Scientist: The target is a HEAT repeat domain-containing protein: MTDFVKRIVIKARFTSDDVDFVSMQRGWILQHHQKAEAGASIDIWVTSDRRTEIHQVDDRHIGTRYFTLRGPGSREVAEHIRQDCELWSISEALGELERVRARGEKLICIYAAALAAGEGDGERITQSFRDLVRDPDAGIRQSVIIATGYFPYPGLVDLVRDLRDSDPAAHVRKNAQILLDGLSVGK

The starting minibinder is: EMTDSEKFREFLEANADAIDELADDDDDGESAKEIIDFFEELGPYLDFLEAIAIFLRFIIRFLDDDDDD

The two are predicted to dock like this:
């Protein structure tokens, strides 16, 4: 068992420069920076006592940055991050999903909710996403497939199976099957 | 027991056709090389399911409609 901490989702207005400032104030030591040409990057710091790794994933394709934490002390570091950074909660993301209308804004909310989801959130996020698999926009329907990769709660996996079995678009059915195959390997 | 990196490498092999289709849409397969390089570099730092989610993002285009006839 590791001290792996669930994802901590950063609001867009709390920029990478803001995170860099927090890292300097907290004494985090940069260990690795990798930027992919395709629009994702990762930064890895370690705490000054070297107990906790702090990973920041920047996935510009979904417009979202988030931390993951590894090692002893992760709970304390998570508290420092909550004190210092502007973060999404799942409640905010699901609330905004109900209010926004543009595709891009919906996708940000969908991914923020899935990334922020933790223990106890599964029924709520599944209920919110049930209408999304019937959306006329295939991009919205496919976002449920991607979101289920971040949070593979059984209710969401059931929605992805429905997409695999009955979505009118062949590419949606194919991509749903890709996720389901991945889930089988990961077990 | 397979590590997350080994699981993801196996997943990429199983989906090589999808990666090759991206290469056919691209000059000299640069997009496919970027995907492979991304996951070789970052795969050890990603949870296996996160890697799959990001892979699907590379495959899925928000503006692409499939002419599913």

How does it sit?

Colleague: Binder helix 3 lies along the target's helices, around I146, Y150 and L179. Helix 1 meets the target from K174 to V185, and helix 2 rests on the strands bearing H32, I42 and I44. All structures and binding changes here are computed, not measured.

Scientist: Is F58S+D68Y predicted to bind more strongly than the start, our first reference?

Colleague: No, about equally, so neither substitution stays. Serine gives up F58's packing on target A38, and position 68 has no lasting contact either way. That packing appears dispensable.

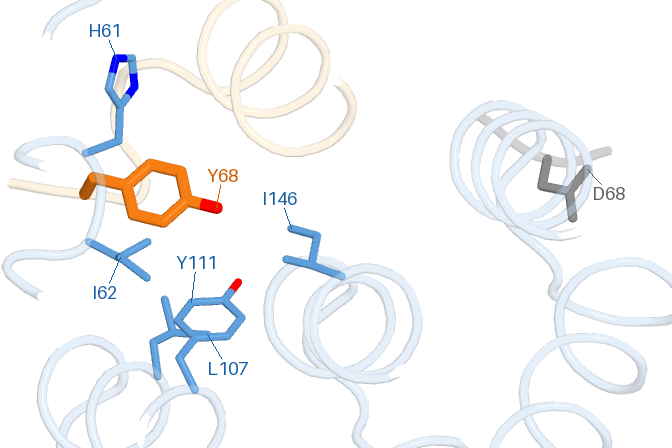
D68Y near target H61, L107 and Y111, with the old binder overlaid on the new pose, the old side chain gray, the new orange and target residues blue. Only one of the repeated predictions is pictured each time, with dashes for its possible hydrogen bonds; the text follows the consensus of the predictions, so the two can differ.

Scientist: Should I worry about F11A?

Colleague: Yes, predicted binding worsens. F11 packs against target I178 and G182, and with alanine the model cannot place the binder reliably. A methyl group probably leaves that nonpolar patch uncovered.

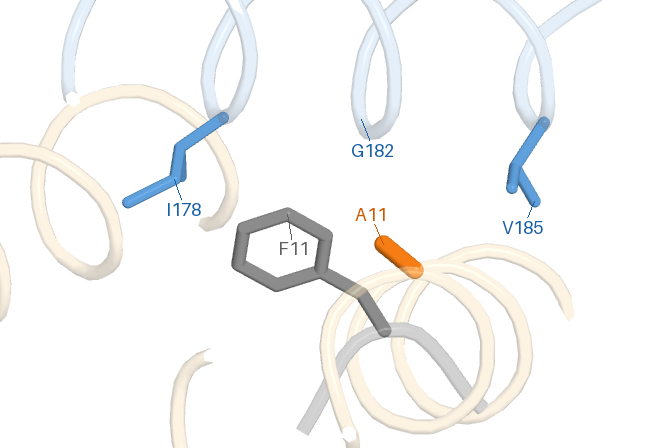
F11A with target I178, G182 and V185.

Scientist: Is Y45E+F58Q predicted to strengthen or weaken binding?

Colleague: Weaken it, and the pose becomes uncertain. Y45 covers target H32, I42 and I44 and hydrogen-bonds to R70's backbone. Since position 58 tolerates serine, I suspect trading that ring for a charge, though this round doesn't separate the substitutions.

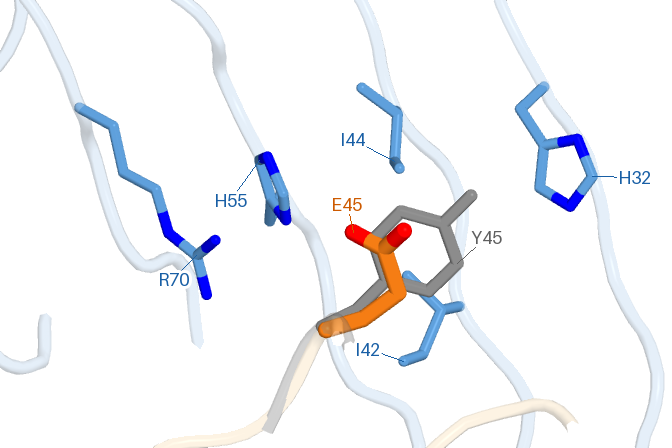
Y45E with target H32, I42, I44 and R70.

Scientist: How does binding shift, if at all, with E41K+D64E?

Colleague: Upward, by prediction, making this the reference. K41 keeps the contact with target Q34 and adds A36. E64, one carbon longer than the unengaged aspartate, forms a salt bridge with target R103. Binder D37 also gains a hydrogen bond to target E37's backbone. Either substitution could be responsible.

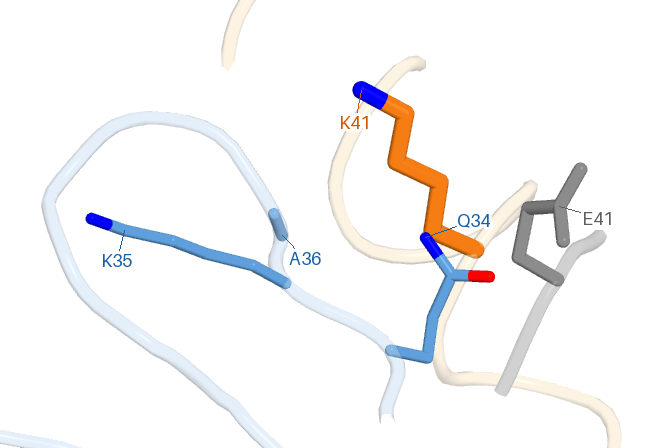
E41K with target Q34, K35 and A36.

Scientist: Does A18T+R57A give a stronger binder than the reference?

Colleague: Yes, it is predicted stronger, and both carry forward. T18 brushes target K174 and I178, where alanine has no steady contact. A57 only grazes its neighbors, losing arginine's hydrogen bond to target H61's backbone and its packing on I62 and I146. Meanwhile binder L46 gains target I42 and V57, binder F38 gains A38, and binder D37 leaves the similarly charged target E37. Perhaps the smaller residue lets the helices settle better.

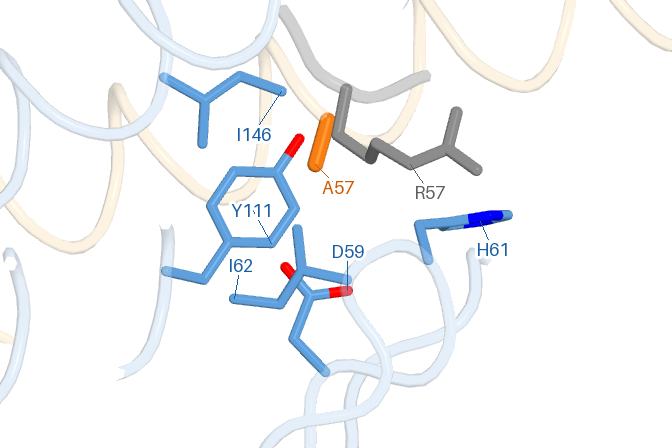
R57A with target D59, H61, I62 and I146.

Scientist: Is I54E+F58W cause for concern?

Colleague: Yes, binding is expected to drop. E54 hydrogen-bonds to target Y150 but puts a negative charge beside target D59. W58 keeps target H61 and loses A38, while binder F38 and L46 lose their recent gains. Repulsion is plausible, but the bulkier ring may contribute.

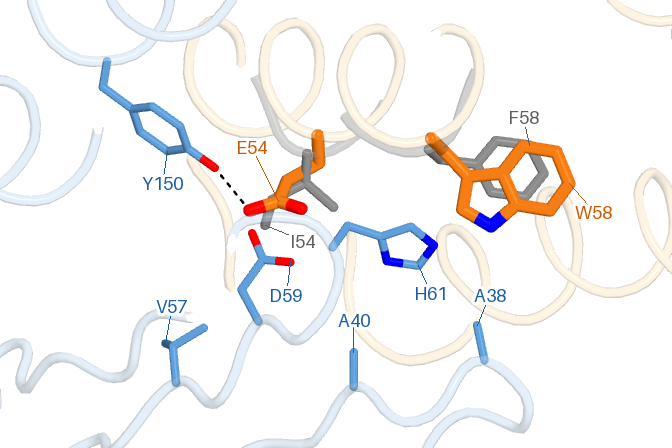
I54E+F58W with target A38, D59, H61 and Y150.

Scientist: Which way is A53L predicted to move binding?

Colleague: Sharply down. A53 nestles against target G149 and Y150, and leucine yields no dependable pose. Glycine lets a partner helix approach closely, probably leaving no room for a large, branched side chain.

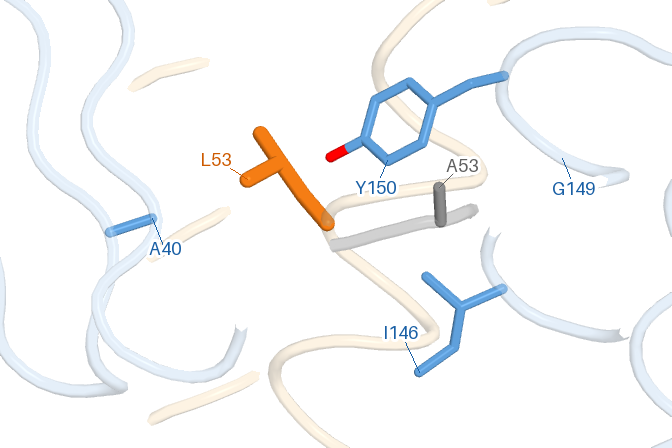
A53L overlaid on the earlier pose, with target I146, G149 and Y150.

Scientist: What shift comes with E21D+R61K?

Colleague: Essentially none is predicted, so the reference stands. D21 preserves the salt bridge to target K174. K61 still rests on target H61, without arginine's proximity to the positive target R103, while binder D47 loses its bridge to target K6. Both substitutions conserve charge and seem tolerated.

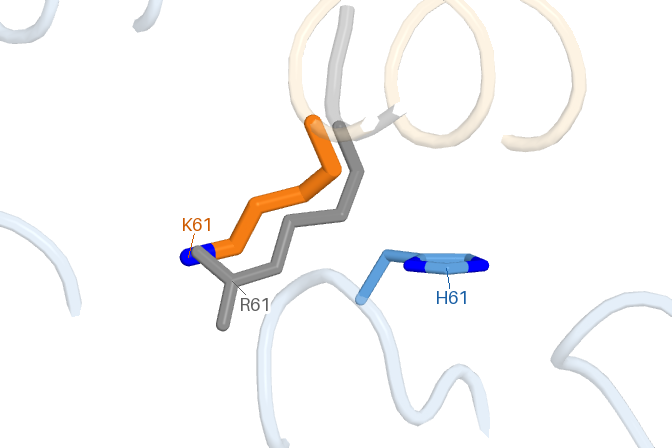
R61K with target H61.

Scientist: Does E21Q+F39K beat the reference?

Colleague: No, it is predicted weaker. Neutral Q21 loses the salt bridge to target K174 that both acids make, a likely cost. Position 39 has no steady target contact before or after, but helix 2's contacts rearrange, so F39K may matter indirectly.

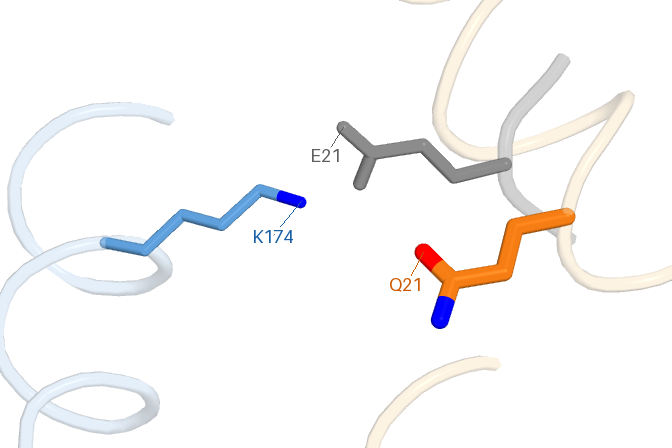
E21Q with target K174.

Scientist: Should F48Y+R61A worry me?

Colleague: No, predicted binding improves, and this becomes the reference. Y48 loses target G186 but still covers G182 and V185, and its hydroxyl allows a hydrogen bond to G182's backbone. A61 keeps target H61 and removes the positive charge near R103. Lysine also avoids R103 without evident gain, which hints at tyrosine's contribution but doesn't isolate it.

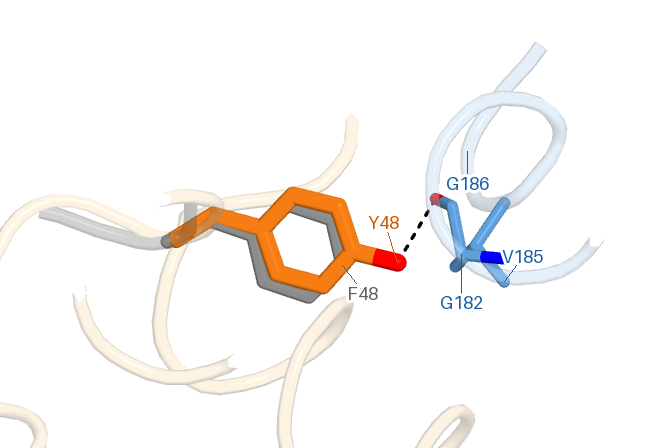
F48Y with target G182, V185 and G186.

Scientist: Is I54M expected to strengthen or weaken binding?

Colleague: Neither, so isoleucine stays. Methionine turns glancing contacts with target A40 and D59 into packing, and binder A57 settles on target I146, but binder K7 loses target G186. More packing here brings no clear predicted benefit.

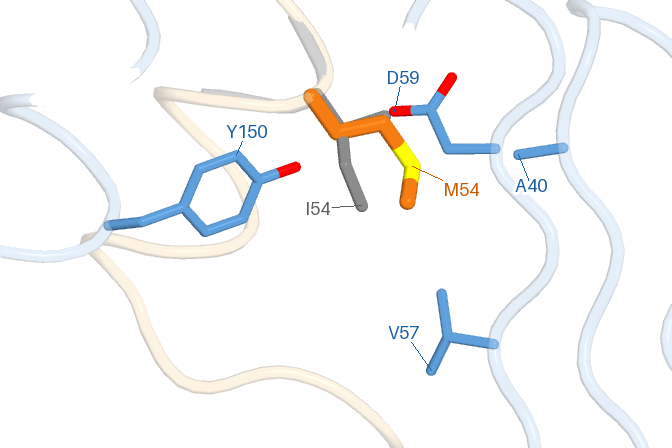
I54M with target A40, V57, D59 and Y150.

Scientist: And how does L63Q shift things?

Colleague: Predicted binding rises, and Q63 joins the reference. Leucine has no steady partner, whereas glutamine's amide hydrogen-bonds to target N175, suggesting this edge suits a polar group. Binder K41 also gains a salt bridge to target E37, and binder E50 exchanges its bridge to target R7 for a hydrogen bond to Y66.

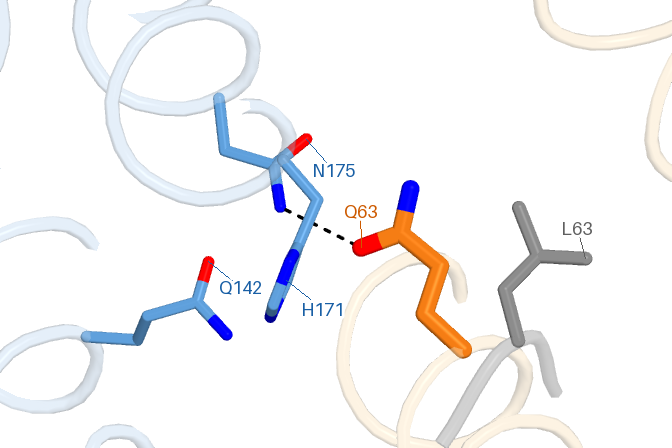
L63Q with target Q142, H171 and N175.

Scientist: Is A53S+I54M stronger than the reference?

Colleague: No, they are predicted equivalent, and neither substitution stays. Serine remains against target G149 and Y150 and hydrogen-bonds to their backbone, while M54 packs on target D59. Binder T18 loses a hydrogen bond to target K174, and K41 its salt bridge, perhaps offsetting the gains. Unlike leucine, serine seems small enough.

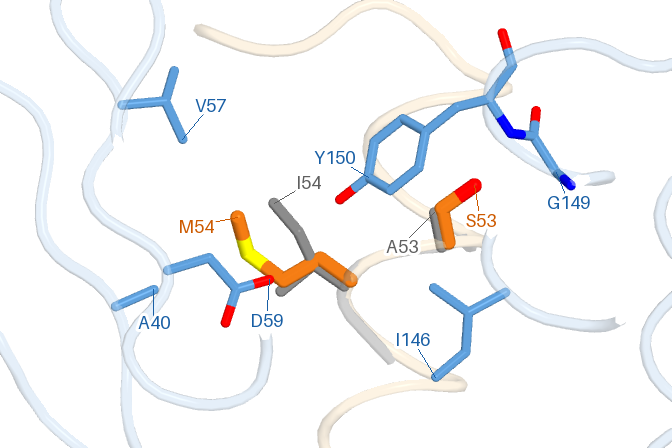
A53S+I54M with target D59, G149 and Y150.

Scientist: Need I worry about I60V?

Colleague: No, predicted binding hardly moves, and I60 remains. Valine, one carbon shorter, still packs on target Q142 and I146, though binder K41's salt bridge disappears. Either branched nonpolar residue seems adequate.

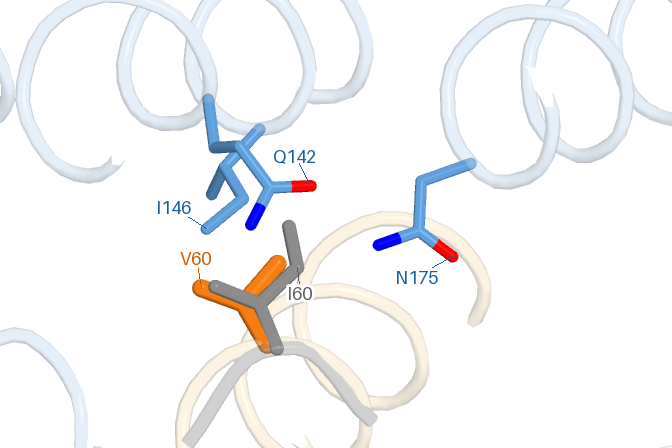
I60V with target Q142, I146 and N175.

Scientist: Does the model have E50F+A57L strengthening or weakening binding?

Colleague: Weakening it greatly. F50 replaces the hydrogen bond to target Y66 with packing on R7, Y66, L115 and Y150, and L57 presses on target H61, I62 and I146. Binder T18 and K41 lose their polar links. Added bulk may disturb the fit, consistent with the earlier gain when position 57 shrinks, but neither substitution can be blamed individually.

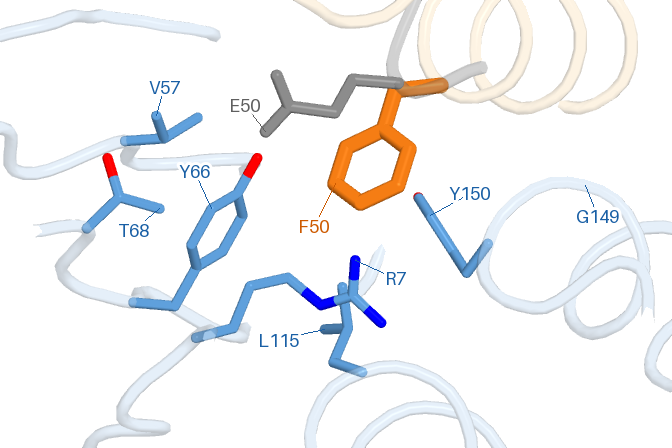
E50F with target R7, Y66, L115 and Y150.

Scientist: Which design comes out best overall?

Colleague: The one carrying A18T+E41K+F48Y+R57A+R61A+L63Q+D64E, with a confidently modelled interface and far better predicted binding than the start: EMTDSEKFREFLEANADTIDELADDDDDGESAKEIIDFFEKLGPYLDYLEAIAIFLAFIIAFQEDDDDD

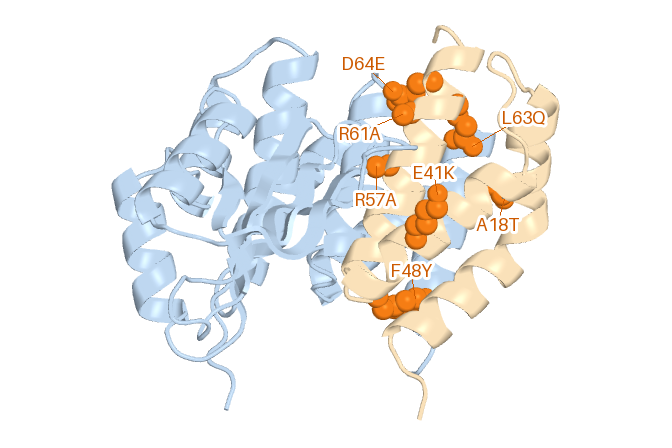
The final complex, with the target pale blue, the binder pale orange and side chains differing from the start as orange spheres.

Scientist: So what does this target want from a binder?

Colleague: The predictions favor aromatic rings at binder positions 11 and 48 over the target's G182 patch, and at 45 over its strands. Nonpolar L49, I52, L56 and I60 line the target's helices, although of these only 60 is varied. Position 53 should stay small against target G149, and the best design also has alanine at 57 and 61.

Around that core, they favor matched polar partners: an acid at 21 for target K174, glutamine at 63 for N175 and glutamate at 64 for R103. Binder T18, K41 and E50 pair with target K174, E37 and Y66. Apart from Q63, the gains come from paired substitutions, so individual credit is uncertain.

They argue against stripping the ring from 11 or enlarging 53 to leucine and, more tentatively, against an acid at 45 or 54, a neutral residue at 21, or bulky nonpolar residues at 50 and 57 together.